Substitutions in an antibody Fv against a Bacteroidales AraC family regulator

The starting design is an antibody Fv whose heavy chain (HC) and light chain (LC) sit against a mostly helical face of an AraC family transcriptional regulator from a Bacteroidales bacterium. The target sequence may be a single domain of that protein.

Target: MSQLIKQNTGKSVNEWIEDYVMLEAKALLKSTNMTIQQISDEMNFPSQSFFGKYFKRVKGISPREFKKT

Starting design: VH: EVQLVESGPALVKPTQTLTLTCSFSGFSVSSSDAVVSWIRQPPGKALEWLALILELSGEDYITYSSSLKTRLTISKDTSKSQVVLTMTNMDPVDTATYYCARIQGYGDPEKITVGLWGRGTLVTVSS VL: QPVLTQPPSASGTPGQRVTISCSGSSSNSGRYSVSWYQQVPGTAPKLLIYGDSYRPSGVPDRFSGSKSATSASLAISGLQSEDEADYYCAALYVGLSIYEVFGGGTKLTVL

Here is the predicted structure of the unmutated complex.
């Protein structure tokens, strides 16, 4: 059972799925040399543009910006 | 009192496109908890997952079975509280009962699972 | 390519305890939980176990589930003739992608 689960109560199913999706996306951005396009494809997003907008909406900064922090 | 009901043709000819509709009562398919999947079962055979659709931050997120993804399209019609599945180029081997189902979380992400099934609709593919 | 493997059949006599295994490849490990479904022929599958070991309301406590790192098990104690059905394990994987996997099913015969 992950640490994230213990800290999040009352979430909808979609919100919990989003937490896992964001955890995976952040890990790929920080821990691999994959391009943004490769990450989008690997995570089955419909486009790099969709992934960028989604990530920025949730995290507040773009995937490219996050990778540099 | 969440309920799901599948509807569509009982008979489809080979090469035709199948369109199935999953109708909901007791919840909305909009940006809330609506994670919906389609599963099929050929007569006497195992359950086979086809596709799912959910919303992530206002956008539809869709995945398909890898073996069937070129033939499948799933979408939402929020005005009718429906999810629609299309499957192109039907063949007699696609004869199956088709189910829609809702994924539920049971208060814990480690418990996210297919919790509620529709009754199923039999689709026969024959000339 | 994730796969969940079940024995194709199982059997027992009334009153016995029967177990049905569900094993996966290493690619099925990680962020998923196992669920179990009972399917009486001609009907939709019914959820028996979710989250590896939890029973929804209305499922008798003689149905139990467990999971280890590479396999899961459904146990049926006090076997009854009404338990004759097909049983499926399943997992919803949430990680790099989101998808469902069903086992091949186990036909349980009550002798």
């Amino acid at each position: 059972m992950s640490q994230l689960i213990k800290q999040n109560t009352g979430k909808s199913v979609n919100e919990w799925i989003e937490d896992y999706v964001m955890l995976e996306a952040k890990a790929l951005l920080k821990s691999t040399n994959m391009t943004i396009q490769q990450i989008s494809d690997e995570m089955n997003f419909p486009s790099q543009s969709f992934f960028g907008k989604y990530f920025k909406r949730v995290k507040g900064i773009s995937p490219r910006e996050f990778k540099k922090t | 009192e969440v309920q799901l009901v599948e509807s569509g043709p009982a008979l489809v000819k080979p090469t035709q496109t199948l369109t199935l509709t999953c109708s909901f009562s007791g919840f909305s398919v909009s940006s809330s908890d609506a994670v919906v999947s389609w599963i099929r079962q050929p007569p006497g055979k195992a359950l086979e997952w086809l596709a799912l659709i959910l919303e992530l931050s206002g956008e539809d997120y869709i995945t398909y079975s890898s073996s069937l993804k070129t033939r499948l399209t799933i979408s939402k019609d929020t005005s009718k509280s429906q999810v629609v599945l299309t499957m192109t180029n039907m063949d007699p081997v696609d004869t199956a009962t088709y189910y829609c189902a809702r994924i539920q979380g049971y208060g814990d992400p480690e418990k996210i699972t297919v919790g509620l099934w529709g009754r199923g609709t039999l689709v026969t593919v024959s000339s | 390519q994730p796969v969940l493997t079940q024995p194709p059949s199982a059997s027992g006599t009334p009153g016995q305890r029967v177990t049905i295994s569900c094993s996966g490849s290493s690619s099925n490990s990680g962020r998923y939980s196992v669920s179990w479904y009972q399917q009486v022929p001609g009907t939709a599958p019914k959820l028996l176990i979710y989250g590896d070991s939890y029973r929804p309301s209305g499922v008798p406590d003689r149905f139990s589930g467990s999971k280890s790192a590479t396999s899961a098990s459904l146990a049926i104690s006090g076997l009854q003739s009404e338990d004759e059905a097909d049983y499926y394990c399943a997992a919803l994987y949430v990680g790099l992608s989101i998808y469902e996997v069903f086992g091949g099913g186990t036909k349980l015969t009550v002798l």

Residues are numbered sequentially along each chain, not by an antibody scheme. Those marked HC or LC belong to the binder, and all others to the target. CDR-H2 runs across Ile17, Glu18, Phe50, Tyr54 and Arg57 and reaches the loop holding Asn44 and Phe45. CDR-H1 meets Asn14, CDR-H3 rests on Val13, Trp16 and Tyr20, and the LC loops cover Ile17, Tyr20, Glu24 and Leu28.

Every structure and outcome here is a computed prediction, with no lab measurement behind it. Each trial is built on the current lead, the best design up to that point, and compared with it.

Trial 1 makes LC p.Leu96Val in CDR-L3, where the leucine lies against Glu24 and Leu28. Predicted affinity increases, and the variant becomes the current lead. The valine keeps Glu24 and trades Leu28 for Glu42 and Met43, which suggests that a shorter nonpolar side chain fits this spot better.

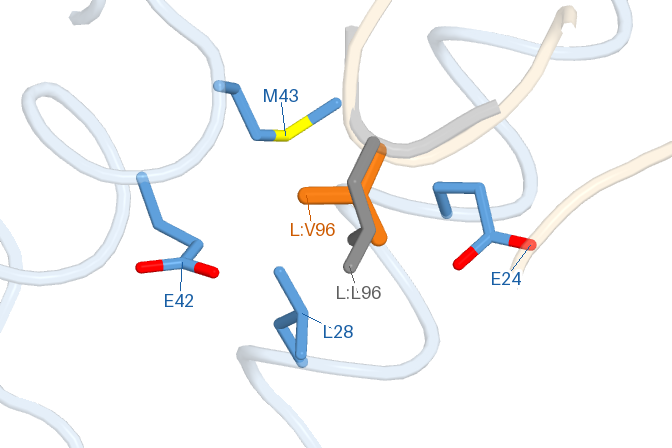
LC p.Leu96Val with Glu24, Leu28, Glu42 and Met43, showing the old side chain in gray, the new one in orange and target residues in blue. The close-ups each come from a single predicted structure, whose polar contacts are dashed; only those that persist from model to model count as bonds in the text.

Trial 2 combines HC p.Ser57Lys in CDR-H2 with LC p.Arg31Ala in CDR-L1. The serine hydrogen-bonds to Glu18, has backbone hydrogen bonds with Glu18 and Arg57, and touches Tyr54, while the arginine rests on Tyr20. The modelled interaction gets much weaker. The pose shifts, the lysine forms a salt bridge with Glu18 in place of the serine's bonds, and the alanine has no stable contact. Either substitution could be responsible.

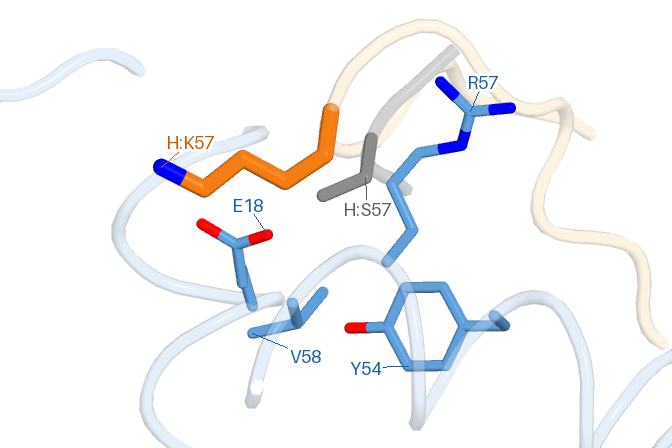
HC p.Ser57Lys with Glu18, Tyr54, Arg57 and Val58.

Trial 3 pairs HC p.Glu59Ile with LC p.Ile98Val. The CDR-H2 glutamate lies on Phe50 and forms a salt bridge with Arg57, and the CDR-L3 isoleucine only grazes Ile17 and Val21. The result is a better predicted binder, and both substitutions enter the current lead. HC Ile59 contacts Phe50 and Tyr54, while LC Val98 stays as marginal as its predecessor. A nonpolar side chain may suit these aromatic rings enough to outweigh the lost salt bridge, though neither change is tested alone.

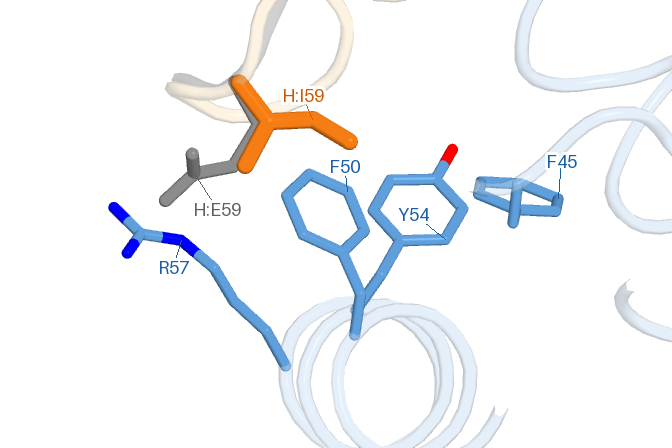
HC p.Glu59Ile with Phe45, Phe50, Tyr54 and Arg57.

Trial 4 makes LC p.Val94Phe, replacing a CDR-L3 valine that contacts Ile17 and Tyr20. Predicted affinity is essentially unchanged, so the current lead stays. The phenylalanine keeps Tyr20 but not Ile17, and its extra bulk appears to add nothing here.

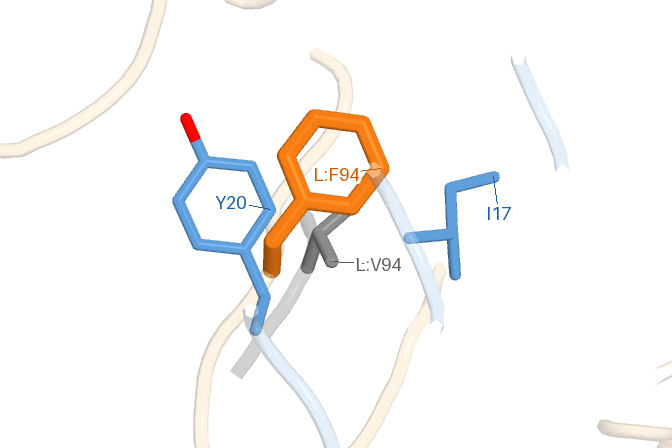
LC p.Val94Phe with Ile17 and Tyr20.

Trial 5 tests LC p.Gly95Thr at the next position, where the glycine lightly brushes Tyr20, Val21, Glu24 and Met43. The modelled interaction gets weaker. The threonine grazes only Glu24, and its neighbours lose contacts too: LC Val94 with Ile17 and LC Val96 with Met43. Glycine probably lets the loop lie closer to the target than a residue with a side chain can.

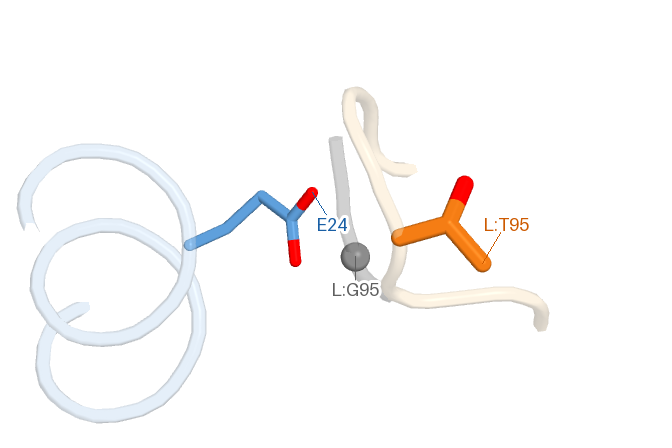
LC p.Gly95Thr with Glu24.

Trial 6 introduces LC p.Val96Phe, where the valine sits against Glu24, Glu42 and Met43. This is a poorer predicted binder. The phenylalanine touches Glu24 and Leu28, just as the original leucine does. Both larger residues miss Glu42 and Met43, consistent with a site that prefers a compact side chain.

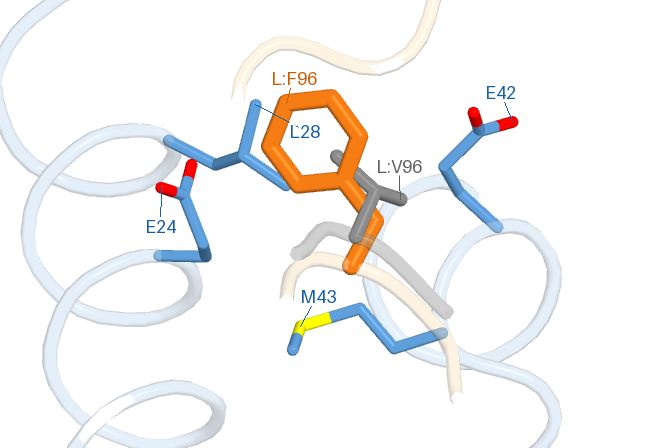
LC p.Val96Phe with Glu24, Leu28, Glu42 and Met43.

Trial 7 combines HC p.Leu56Ile with LC p.Ser97Val. The CDR-H2 leucine lies against Glu18 and Tyr54, and the CDR-L3 serine hydrogen-bonds to Asn44. Predicted affinity decreases sharply. The complex cannot be placed reliably, so there are no new contacts to read. Isoleucine branches closer to the backbone than leucine, and valine lacks serine's hydroxyl, but their effects cannot be separated.

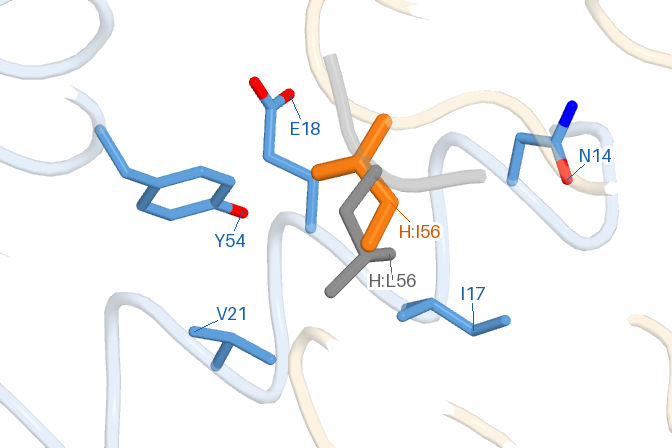
HC p.Leu56Ile with Asn14, Ile17, Glu18, Val21 and Tyr54.

Trial 8 makes HC p.Ser57Asp alone, replacing the serine that hydrogen-bonds with Glu18 and Arg57. The modelled interaction gets much weaker. The aspartate touches Tyr54 and forms a salt bridge with Arg57, but the serine's bonds are gone. A likely reason is that a carboxylate cannot donate a hydrogen bond to Glu18 as the hydroxyl does, and it also brings like charges together.

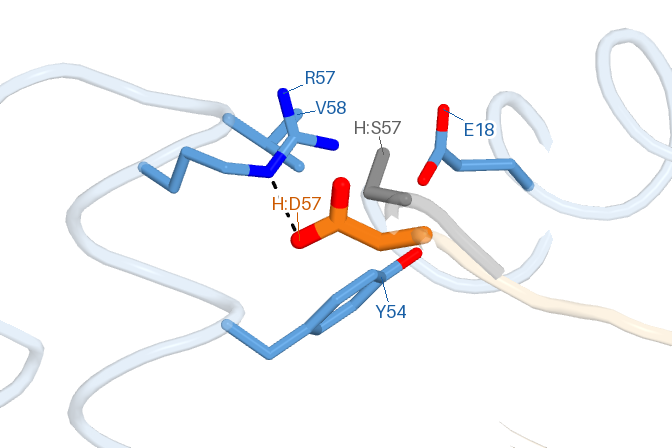
HC p.Ser57Asp with Glu18, Tyr54, Arg57 and Val58.

Trial 9 tests HC p.Leu54Lys, at a CDR-H2 leucine touching Asn14 and Ile17. Predicted affinity holds about level, and the substitution is not kept. The lysine still lies on Ile17, but the pose moves. HC Leu56 and HC Ser57 leave Glu18 and pick up Phe50, and HC Asp33 gains a backbone hydrogen bond to Asn14. These new contacts may offset the lost ones.

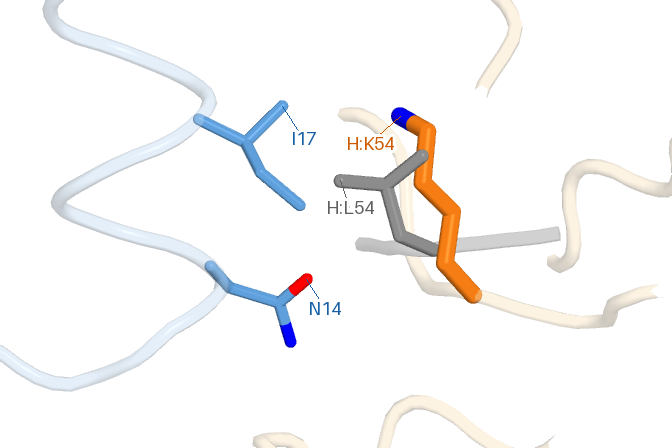
HC p.Leu54Lys with Asn14 and Ile17.

Trial 10 pairs HC p.Gly105Ser with LC p.Val94Phe. The CDR-H3 glycine skims Val13 and Trp16, and the valine contacts Ile17 and Tyr20. The pair gives a poorer predicted binder. The serine skims only Val13, and the phenylalanine keeps only Tyr20. Since the LC substitution is neutral alone, the serine is the likelier cause, perhaps by restricting the shape of its loop.

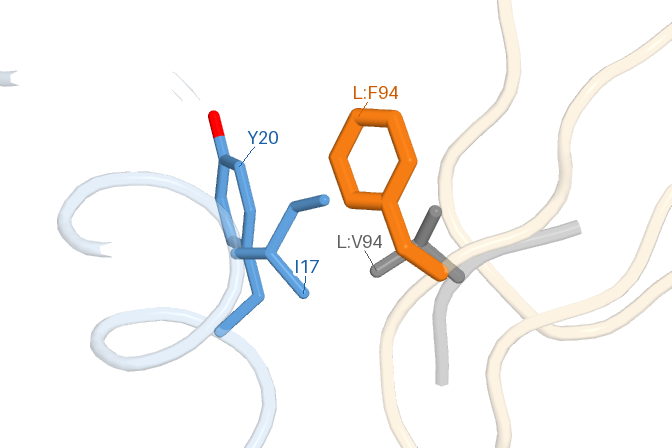
LC p.Val94Phe with Ile17 and Tyr20.

Trial 11 makes HC p.Leu56Asn, replacing the leucine that rests on Glu18 and Tyr54. Predicted affinity decreases steeply. In a shifted pose, the asparagine hydrogen-bonds to Asn14 and touches Ile17. HC Ser57 loses its backbone bond with Glu18, and HC Tyr61 its bond to the Met43 backbone. Leucine's shape and nonpolar surface probably help seat the whole of CDR-H2.

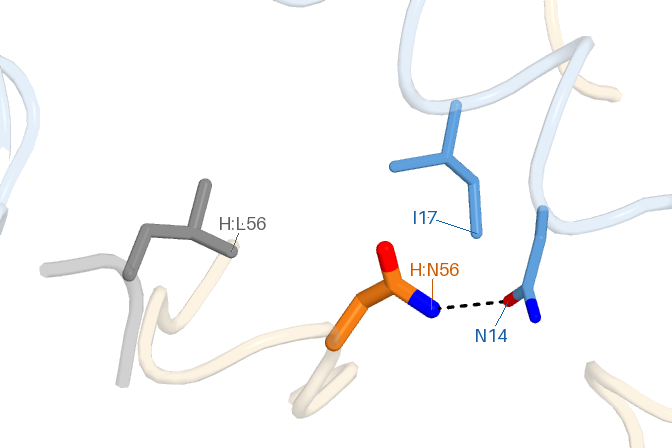
HC p.Leu56Asn with Asn14 and Ile17, the old binder overlaid on the new pose.

Trial 12 changes CDR-H3 with HC p.Glu110Arg and HC p.Ile112Lys. The glutamate has only a glancing contact with Tyr20, while the isoleucine lies on Val13 and Trp16. The modelled interaction gets weaker. Neither new residue holds a contact, the pose shifts, and HC Pro109 comes off Trp16. Placing a charge at a nonpolar patch is a plausible cause, although the arginine may contribute as well.

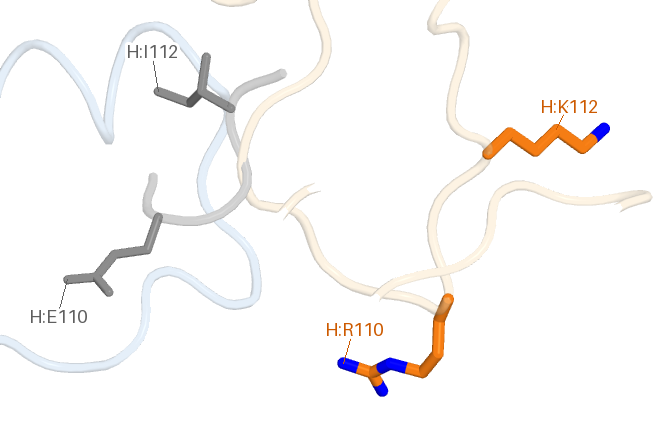
HC p.Ile112Lys and HC p.Glu110Arg, the old binder overlaid on the new pose, with no target residue near enough to draw.

Trial 13 combines HC p.Ser31Arg with LC p.Gly95Asn. The CDR-H1 serine grazes Asn14, and the glycine brushes Tyr20, Val21, Glu24 and Met43. This is a far poorer predicted binder. The arginine still only grazes Asn14, and the asparagine, like threonine before it, reaches only Glu24. That again suggests a preference for glycine, but the contacts do not explain the size of the drop, and the arginine may share in it.

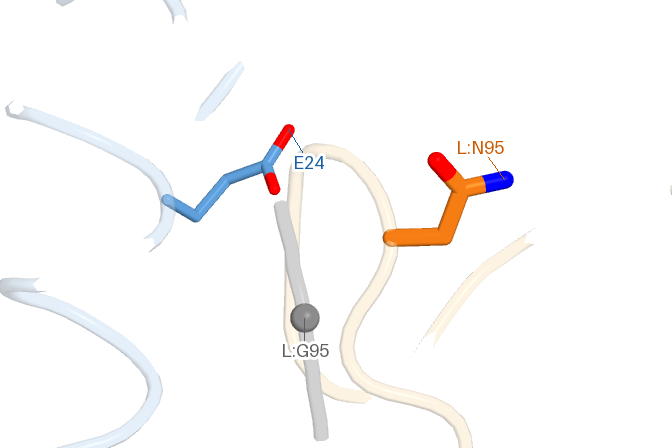
LC p.Gly95Asn with Glu24.

Trial 14 pairs HC p.Asp108Gly with LC p.Val94Phe. The CDR-H3 aspartate makes slight contact with Trp16, and the valine touches Ile17 and Tyr20. Predicted affinity increases, and both substitutions join the current lead. The glycine has no stable contact, the phenylalanine now reaches both Ile17 and Tyr20, and HC Tyr61 regains Asn44, while LC Val96 loses Met43. As the phenylalanine is neutral alone, the gain seems to need the glycine, either by itself or in combination. Removing a charge near Trp16 or loosening the loop could account for it.

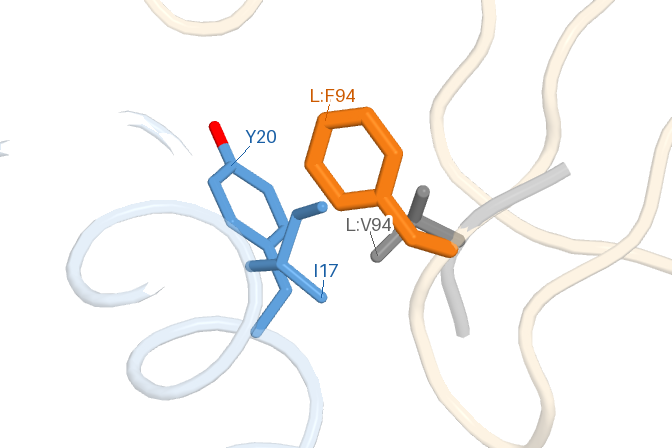
LC p.Val94Phe with Ile17 and Tyr20.

Trial 15 combines HC p.Ser57Asp with LC p.Ser97Asn. The HC serine hydrogen-bonds with Glu18 and Arg57, and the LC serine with Asn44. The modelled interaction gets far weaker. The aspartate again exchanges those bonds for a salt bridge with Arg57, the asparagine only grazes Asn44, and HC Ile59 loses Tyr54. The aspartate causes a large drop alone in trial 8, so little can be inferred about the asparagine.

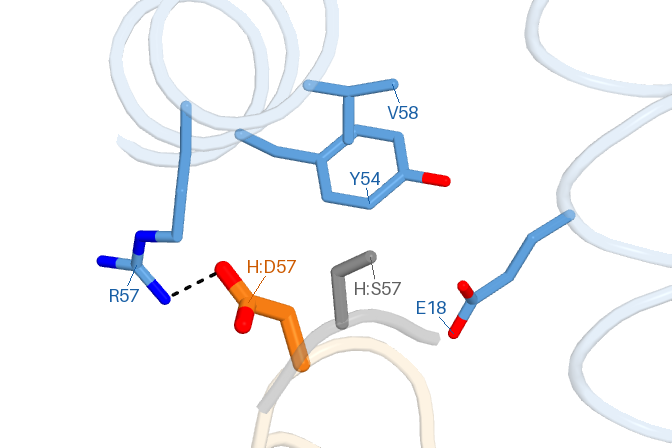
HC p.Ser57Asp with Glu18, Tyr54, Arg57 and Val58.

Trial 16 makes HC p.Ser57Ile, at the same serine bonded to Glu18 and Arg57. The variant is a much poorer predicted binder. The isoleucine lies against Glu18, Arg57 and Val58 and keeps the backbone bond with Arg57, but forms no hydrogen bond with Glu18. Added nonpolar contact apparently cannot stand in for the small hydroxyl side chain.

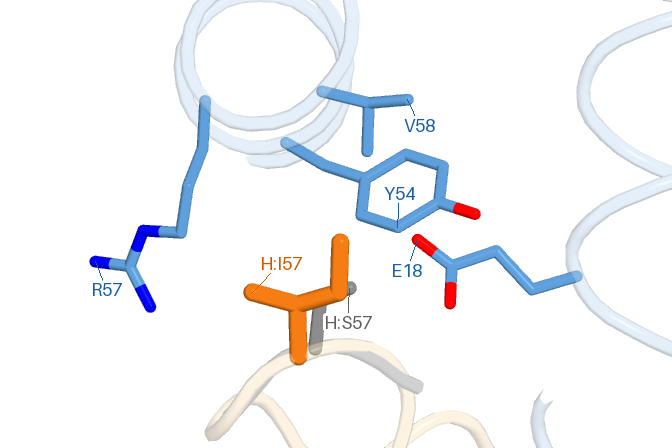
HC p.Ser57Ile with Glu18, Tyr54, Arg57 and Val58.

Trial 17 tests HC p.Ser32Leu in CDR-H1, where the serine has a backbone hydrogen bond with Asn14. The modelled interaction stays about as strong, and the current lead is retained. The leucine makes no lasting contact with the target, so that bond seems to contribute little.

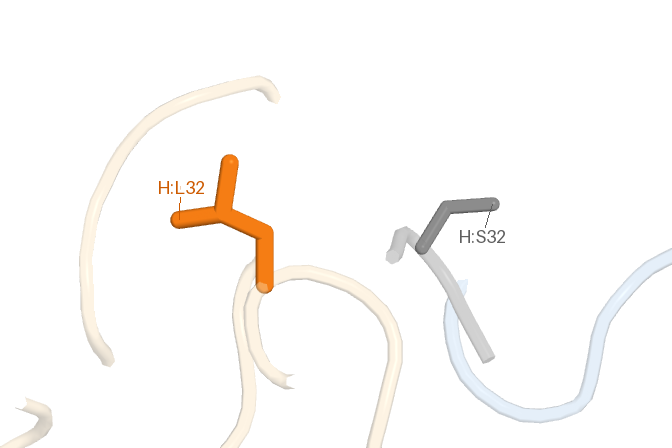
HC p.Ser32Leu, the old binder overlaid on the new pose, with no target residue near enough to draw.

Trial 18 pairs HC p.Ser57Ala with HC p.Ile112Thr. The serine bonds with Glu18 and Arg57, and the isoleucine rests on Val13 and Trp16. Predicted affinity decreases greatly. The alanine keeps the backbone bonds and touches Tyr54, but has no hydroxyl for Glu18. The threonine holds no contact, and in a shifted pose HC Pro109 leaves Trp16 and Tyr20. Both losses could matter, and their shares are unknown.

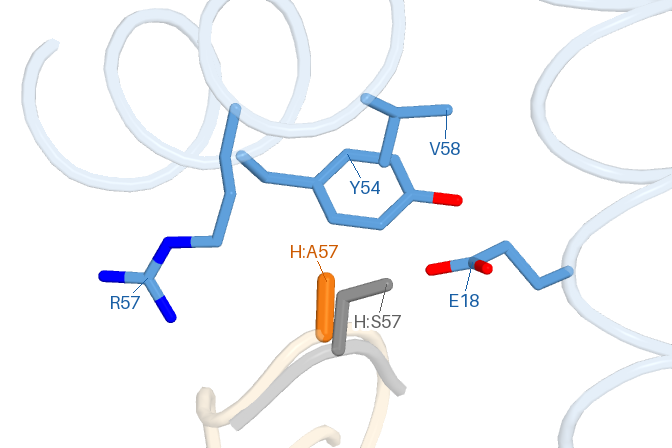
HC p.Ser57Ala with Glu18, Tyr54, Arg57 and Val58.

The best design overall is the one from trial 14. It carries HC p.Glu59Ile and p.Asp108Gly, together with LC p.Val94Phe, p.Leu96Val and p.Ile98Val. It is a far better predicted binder than the starting design, and its interface is modelled with confidence.

Final design: VH: EVQLVESGPALVKPTQTLTLTCSFSGFSVSSSDAVVSWIRQPPGKALEWLALILELSGIDYITYSSSLKTRLTISKDTSKSQVVLTMTNMDPVDTATYYCARIQGYGGPEKITVGLWGRGTLVTVSS VL: QPVLTQPPSASGTPGQRVTISCSGSSSNSGRYSVSWYQQVPGTAPKLLIYGDSYRPSGVPDRFSGSKSATSASLAISGLQSEDEADYYCAALYFGVSVYEVFGGGTKLTVL

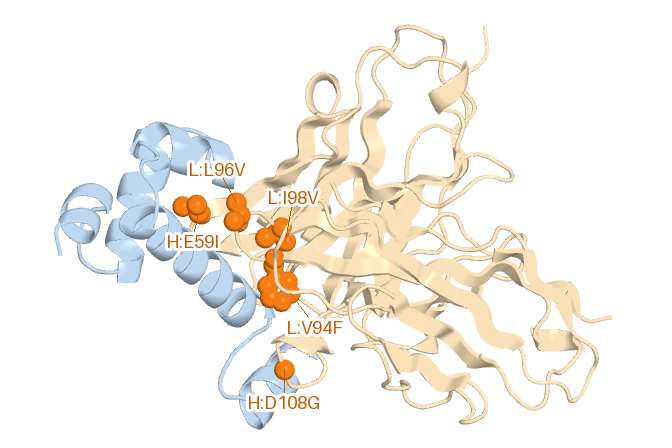
The whole final complex, with the target in pale blue, the binder in pale orange and side chains that differ from the start as orange spheres.

For this target, the predictions favor an interface built around CDR-H2, with leucine at HC 56 against Glu18 and Tyr54 and serine at HC 57 hydrogen-bonded to Glu18. Every variant that replaces either residue is a much poorer predicted binder, although trial 9 suggests that another pose can compensate for losing Glu18. The best design also places a nonpolar side chain at HC 59 on Phe50 and Tyr54, and keeps HC Tyr61 and LC Ser97 near Asn44.

Elsewhere, the predictions favor nonpolar cover for Val13, Trp16, Ile17 and Tyr20, supplied by HC Pro109, HC Ile112 and valine or phenylalanine at LC 94. They prefer a compact valine at LC 96 and glycine at LC 95, and probably glycine at HC 105 and HC 108 too. HC 32 and HC 54 each tolerate the one replacement tried. They disfavor bulk at LC 95 and LC 96, a polar residue at HC 56 and probably at HC 112, and giving up the hydroxyl of HC Ser57, even for a salt bridge.